Interviewer: The target is ribosomal-protein-S5p-alanine acetyltransferase from Fusibacter. Nothing here is measured: all structures and effects on binding are computed predictions.

Target sequence: MIFIENEHIKCRATLSADLEFVKTAEGDAENSRFVSQWTVSQHLAAIGDEDQMHITIEDSKTGKKVGYMLVAGLKNNNNNIELRRIVITDKGHGYGRQAFILMKQYIFDELKAHRLWLDVKTYNERGRHLYKSEGFVEEGIMRESTFYNGQYDSMVIMSILEHEYREFVHML

Starting minibinder: MRRKLTRREFAKLLAAFDNELEELLPKLSESEMIRFFEVLEALAESGRIDEVEYYIKEVIKRFKNR

Backbone model:
Amino acid sequence: MIFIENEHIKCRATLSADLEFVKTAEGDAENSRFVSQWTVSQHLAAIGDEDQMHITIEDSKTGKKVGYMLVAGLKNNNNNIELRRIVITDKGHGYGRQAFILMKQYIFDELKAHRLWLDVKTYNERGRHLYKSEGFVEEGIMRESTFYNGQYDSMVIMSILEHEYREFVHML
Amino acid sequence: MRRKLTRREFAKLLAAFDNELEELLPKLSESEMIRFFEVLEALAESGRIDEVEYYIKEVIKRFKNR
Repeated sequence: MIFIENEHIKCRATLSADLEFVKTAEGDAENSRFVSQWTVSQHLAAIGDEDQMHITIEDSKTGKKVGYMLVAGLKNNNNNIELRRIVITDKGHGYGRQAFILMKQYIFDELKAHRLWLDVKTYNERGRHLYKSEGFVEEGIMRESTFYNGQYDSMVIMSILEHEYREFVHML
Repeated sequence: MRRKLTRREFAKLLAAFDNELEELLPKLSESEMIRFFEVLEALAESGRIDEVEYYIKEVIKRFKNR
């Protein structure tokens, strides 16, 4: 199932056969400090969960897998949807920006979300800058809310509202 | 009487093999991986739980030294 695509990327449902790619992508040294490691069974549970979307990102021209996303909250009664993960394996080619463009379009236009939100480690300066450039607003900090590699890390909560998405798209 | 496993039940069954699956999956080609999961899902849909576990163990054994 293809959720959304443009001339650059295709966002499709992850298949069980994609899980080695997904595991490799999340385990890469550049990603592992920002993305928790899930087991095969955790990924399979997410693929089968009606509240979640497990998304594989492909280059539209070559069919090469270039990343994956996890979205949650499809059953949320307040129309709040979480971007739980985004991992790009082929960096420097604009796939991340294209993924955000298409994800926002799908989430607000097709899923009819009111609020799209995420969290990001406070020290992930590149990620925070990217999300701000995509229209996300910092809401606050969850102090020492996650444990990774022997330490507690704080998470910044960021979000974009439907009307902000509409205004952002209109001004482009 | 056999019944279809829910997706949650299937994932829970597979959780017992997570360490083995993490060792196994890198050893499989793409076509082997597709076949492996097609067989697992077919067994789960038919409610053949004992055969799901047996099949996982046999594939792990077959590819152990690859």

With binder leucine 14 to valine, is the variant a weaker or stronger partner for the target?

Designer: Stronger, the prediction suggests. On the binder's first helix, Leu14 only grazes the target's Ser41 and Leu44, whereas valine rests against both. Binder Arg7 and Phe10 also gain contacts with that leucine, though Leu25 leaves target Val40. The shorter side chain may let the helices sit closer. The edit is kept.

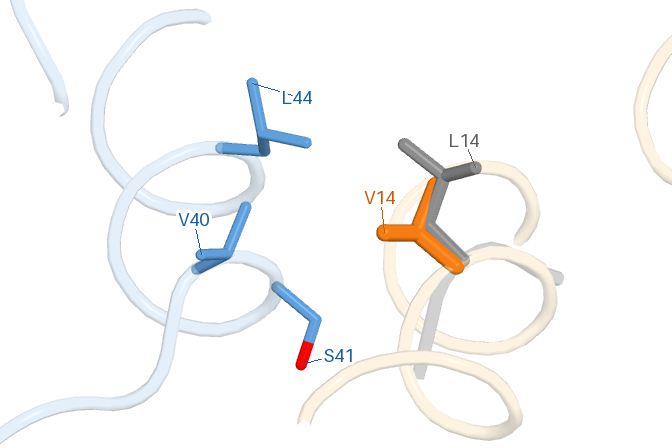
Leucine 14 to valine, with the old side chain gray, the new one orange, and target Val40, Ser41 and Leu44 blue. Only one of the repeated predictions is pictured each time, with dashes for its possible hydrogen bonds; the text follows the consensus of the predictions, so the two can differ.

Interviewer: Do arginine 7 to asparagine and aspartate 18 to threonine together compromise recognition?

Designer: Yes, predicted recognition suffers badly, with no reliable placement of the binder. Its Arg7 had hydrogen-bonded to the backbone of target Leu44, and its Asp18 to target Thr39 and Ser41. Either loss could matter, and neither edit stays.

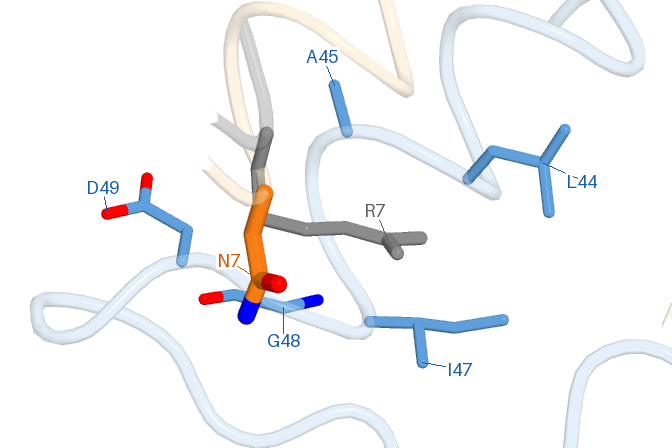
Arginine 7 to asparagine, overlaid on the earlier pose near target Leu44 and Gly48.

Interviewer: Is alanine 15 to proline with phenylalanine 37 to tyrosine better, worse or the same as the best design so far?

Designer: Far worse in the prediction, which finds no convincing fit. Proline may distort the first helix beside target Ser41. On the second helix, tyrosine adds a hydroxyl to a ring lying against target Leu19 and Leu44. The effects can't be separated, and both edits are dropped.

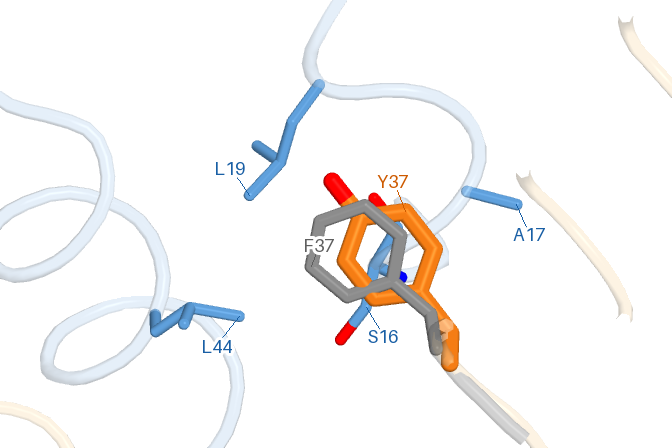
Phenylalanine 37 to tyrosine, overlaid near target Ser16, Ala17, Leu19 and Leu44.

Interviewer: Claim: glutamate 23 to isoleucine makes a better binder. Agree or disagree?

Designer: Disagree; predicted binding is about equal. Neither side chain makes lasting contact with the target from this first-helix position, so glutamate stays.

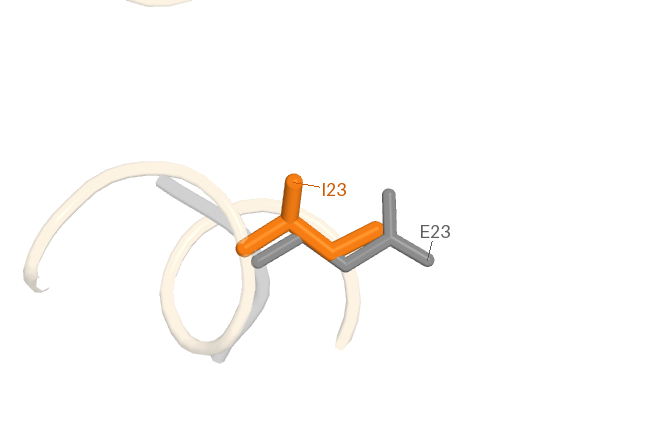
Glutamate 23 to isoleucine, with no target residue close enough to show.

Interviewer: Would a variant with aspartate 18 to histidine and glutamate 22 to alanine lose its grip?

Designer: Yes, its predicted grip loosens greatly, and its position becomes uncertain. Bulky histidine replaces the carboxylate bonded to target Thr39 and Ser41, while alanine cannot keep the salt bridge to target Lys23. Either could be responsible, and both are discarded.

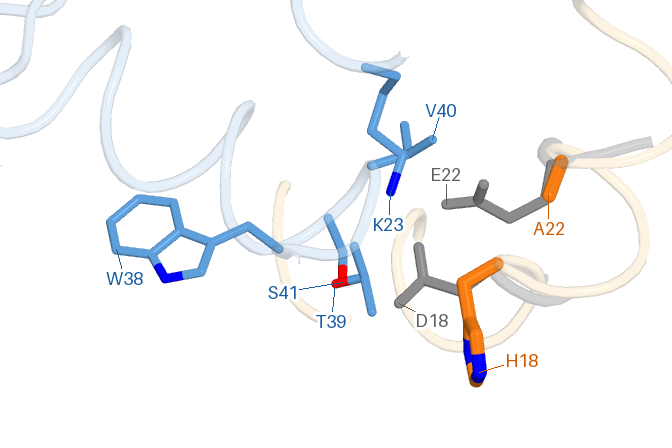
Aspartate 18 to histidine and glutamate 22 to alanine, overlaid near target Lys23, Thr39 and Ser41.

Interviewer: Could phenylalanine 37 to asparagine weaken the interaction?

Designer: Yes, it is predicted to weaken it severely, leaving no dependable arrangement. A small polar amide probably cannot replace a ring covering target Ser16, Ala17, Leu19 and Leu44. Phenylalanine stays.

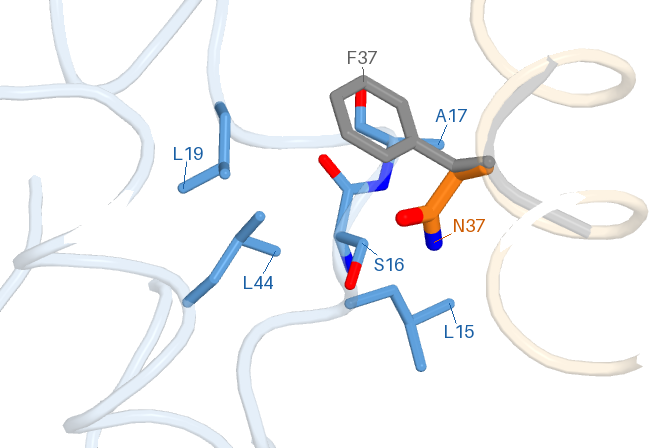
Phenylalanine 37 to asparagine, overlaid near target Ser16, Leu19 and Leu44.

Interviewer: Does leucine 21 to isoleucine make a weaker or stronger partner?

Designer: Weaker, as modelled. Both side chains reach target Val40 from the first helix, but binder Phe37 loses target Ala17. Branching nearer the backbone may shift the fit, so leucine is retained.

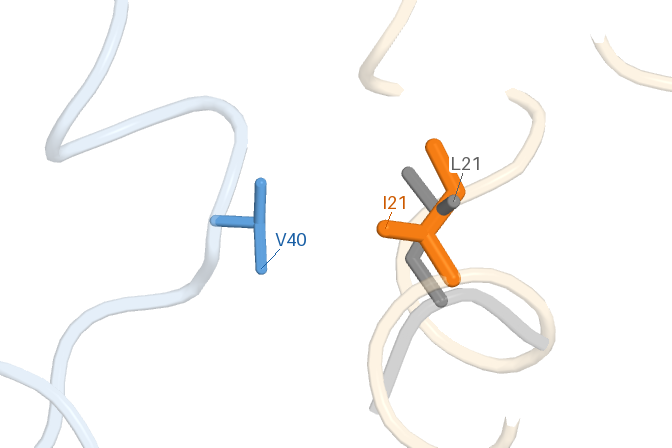
Leucine 21 to isoleucine beside target Val40.

Interviewer: Does methionine 33 to glycine compromise recognition?

Designer: No, predicted recognition improves. This second-helix methionine lay against target Ala17 and Glu20, while glycine merely brushes the latter. Removing the bulk may let the binder resettle: its Ala11, Val14 and Leu25 gain target Leu44, Val40 and Lys23, respectively. Binder Arg7 loses its hydrogen bond, and Phe37 leaves target Ala17 and Leu44. The edit carries forward.

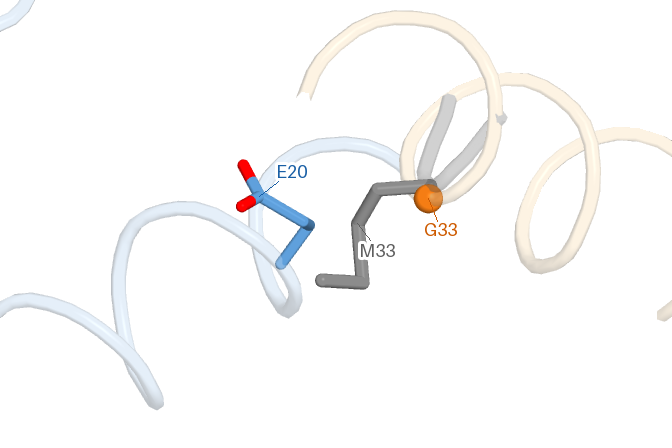
Methionine 33 to glycine near target Glu20, with the old binder overlaid on the new pose.

Interviewer: Is arginine 7 to tyrosine with phenylalanine 37 to leucine better, worse or the same?

Designer: Far worse by prediction, with no trustworthy placement. Binder Arg7 had touched target Gly48, and Phe37 had covered target Ser16, Leu19, Glu20 and Val40. This pair alone can't show which edit is costly, and it is set aside.

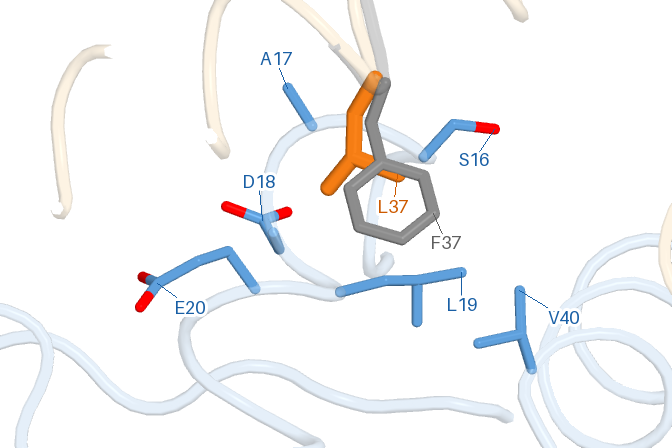
Phenylalanine 37 to leucine, overlaid near target Ser16, Leu19, Glu20 and Val40.

Interviewer: Claim: glutamate 38 to alanine beats the best design so far. Agree or disagree?

Designer: Disagree; it is predicted to bind worse. Glutamate reaches from the second helix to target Ala17, and alanine seems too short to keep that contact. Glutamate stays.

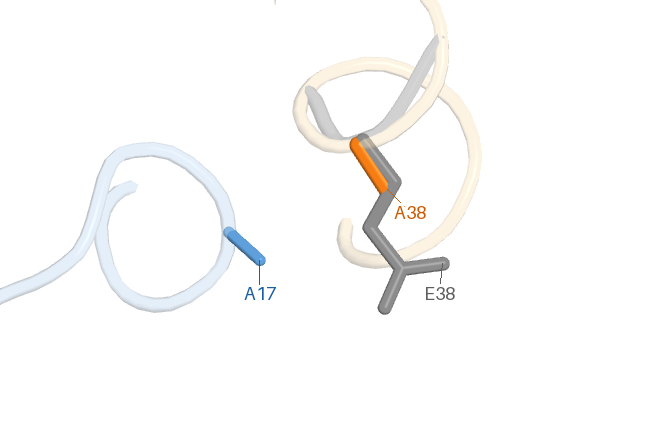
Glutamate 38 to alanine beside target Ala17.

Interviewer: Would leucine 5 to isoleucine with phenylalanine 37 to leucine loosen the grip?

Designer: Yes, the modelled grip is much looser, with no clear binding position. Binder Leu5 sits in a loop without stable target contact, so suspicion falls on losing the ring. Neither edit is kept.

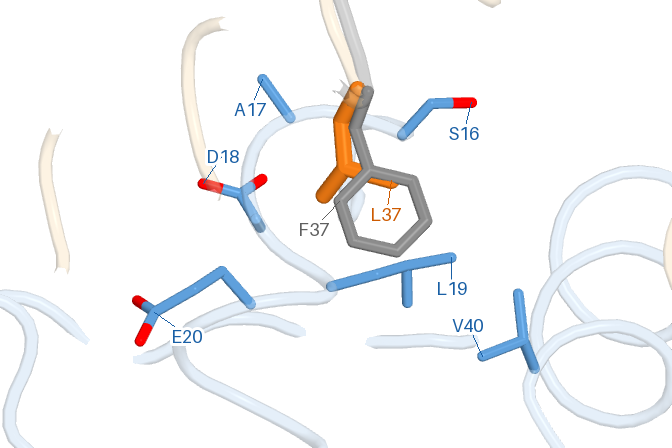
Phenylalanine 37 to leucine, overlaid beside target Ser16 through Glu20 and Val40.

Interviewer: Could phenylalanine 37 to leucine alone weaken the interaction?

Designer: Yes, predicted binding falls sharply and the placement is again unreliable, which is enough to explain both pairs containing this edit. Leucine is hydrophobic too, so the ring's size and flat shape probably matter. Phenylalanine remains.

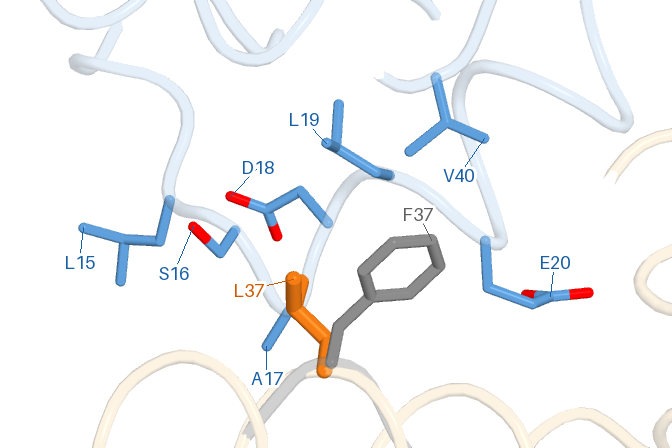
Phenylalanine 37 to leucine, overlaid near target Leu15 through Glu20 and Val40.

Interviewer: Is the phenylalanine 10 to leucine variant a weaker or stronger partner?

Designer: Apparently neither, as computed. Both side chains meet target Leu44 from the first helix, so a ring seems unnecessary here. Binder Glu41 loses some contact with target Ser16, and the edit isn't adopted.

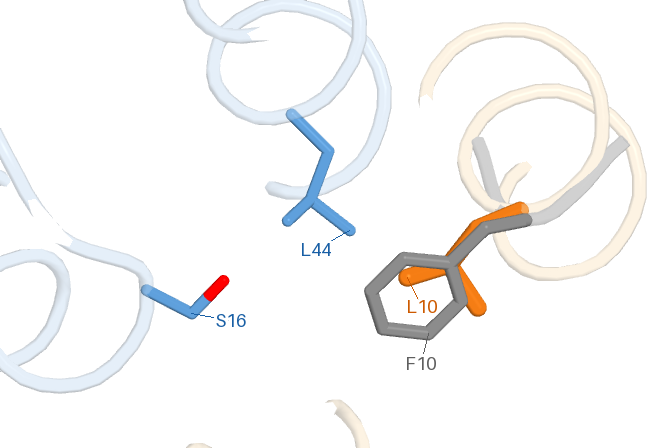
Phenylalanine 10 to leucine near target Ser16 and Leu44.

Interviewer: Does aspartate 18 to asparagine compromise recognition?

Designer: Yes, heavily, in the prediction. The binder sits differently, and its Asn18 has no lasting target contact. Aspartate had hydrogen-bonded to target Thr39 and Ser41, including the serine's backbone, at the start of a helix. Such sites suit a negative charge, which the similarly sized asparagine lacks. That probably explains the loss, and aspartate stays.

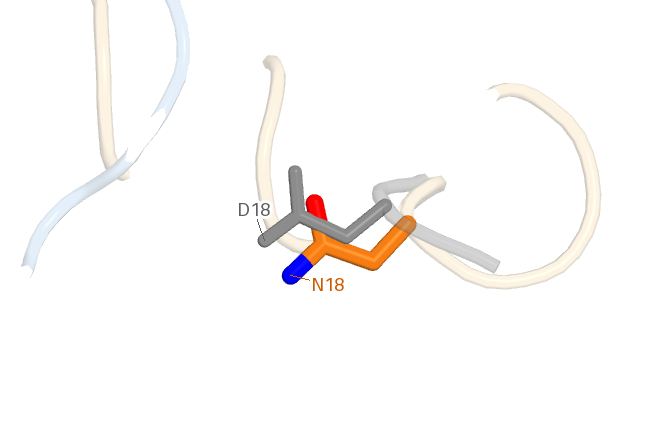
Aspartate 18 to asparagine, with the old binder overlaid on the new pose and no target residue close enough to show.

Interviewer: Is arginine 7 to tyrosine with phenylalanine 10 to leucine better, worse or the same?

Designer: Better, the prediction says. Where arginine touched only target Gly48, tyrosine lies against target Leu15, Ser16, Leu44 and Ile47 and hydrogen-bonds to the serine's backbone. Binder Leu10 keeps target Leu44. Among other shifts, binder Ile34 gains target Glu20 and binder Glu38 leaves target Ala17.

Since the leucine edit alone changed little, tyrosine probably drives the gain, though the two may cooperate. Its earlier pairing with the loss of binder Phe37 may have hidden a benefit. Both edits are kept.

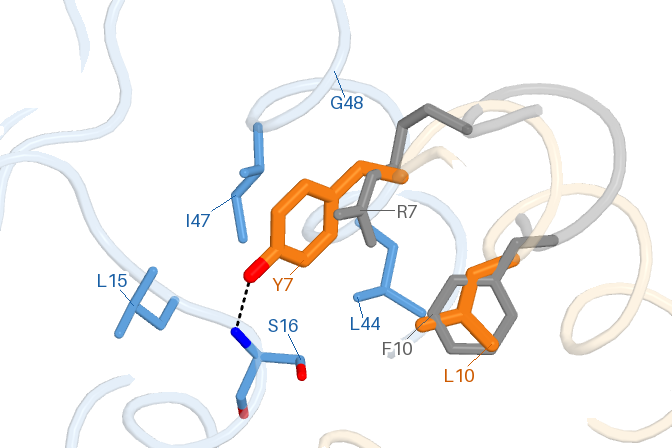
Arginine 7 to tyrosine and phenylalanine 10 to leucine near target Leu15, Ser16, Leu44 and Ile47.

Interviewer: Claim: alanine 16 to proline with glutamate 41 to glycine makes a better binder. Agree or disagree?

Designer: Agree, it is predicted to bind better. Binder position 16, in the first helix, has no stable target contact either way. On the second helix, glycine gives up glutamate's hydrogen bonds to target Ser16, but binder Phe37 gains a backbone hydrogen bond to that serine, and binder Ala11 meets target Ser41.

Less bulk may allow a closer approach, but neither edit is isolated, and the contacts don't explain any role for proline. Both stay.

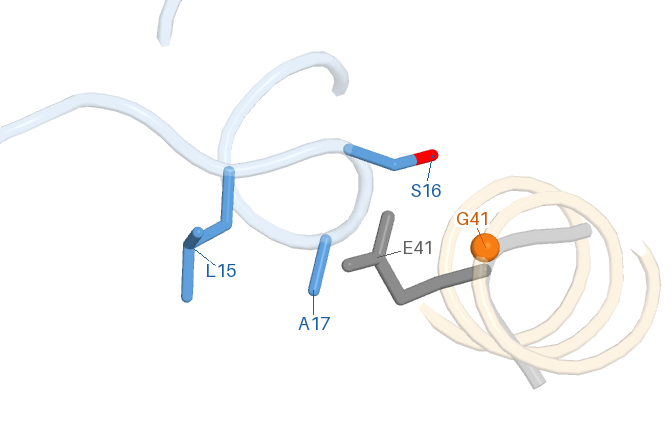
Glutamate 41 to glycine near target Leu15, Ser16 and Ala17.

Interviewer: Which design is best overall?

Designer: That one, carrying Tyr7, Leu10, Val14, Pro16, Gly33 and Gly41. It is predicted to bind far better than the start, with a confidently modelled interface.

Final sequence: MRRKLTYRELAKLVAPFDNELEELLPKLSESEGIRFFEVLGALAESGRIDEVEYYIKEVIKRFKNR

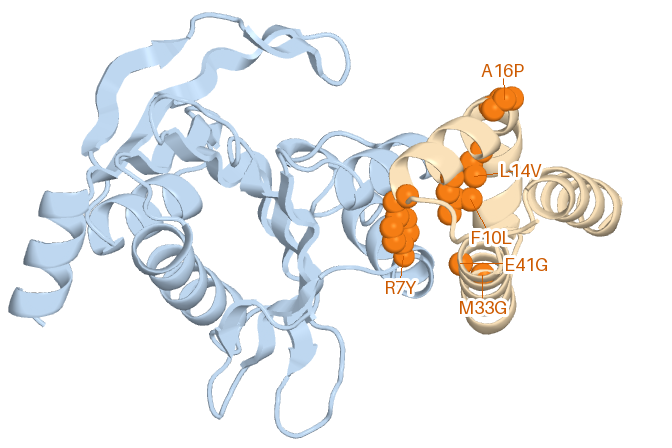
The final complex, with the target pale blue, the binder pale orange and side chains that differ from the start as orange spheres.

Interviewer: What does this target want from a binder?

Designer: The predictions favor two anchors: aspartate at binder position 18, bonded to target Thr39 and Ser41, and phenylalanine at 37, against target Ala17, Leu19, Glu20 and Val40. Tyrosine at 7 adds a ring against target Leu15, Leu44 and Ile47, plus a hydrogen bond.

Around these, they favor leucine or phenylalanine at 10, compact valine at 14 and leucine at 21, together covering target Val40 and Leu44. Binder Glu22 keeps its salt bridge to target Lys23, though its separate value is untested. Glycine suits position 33, and possibly 41.

The predictions argue against neutralizing binder Asp18, replacing Phe37 with a smaller side chain, putting isoleucine at 21 or trimming Glu38 to alanine.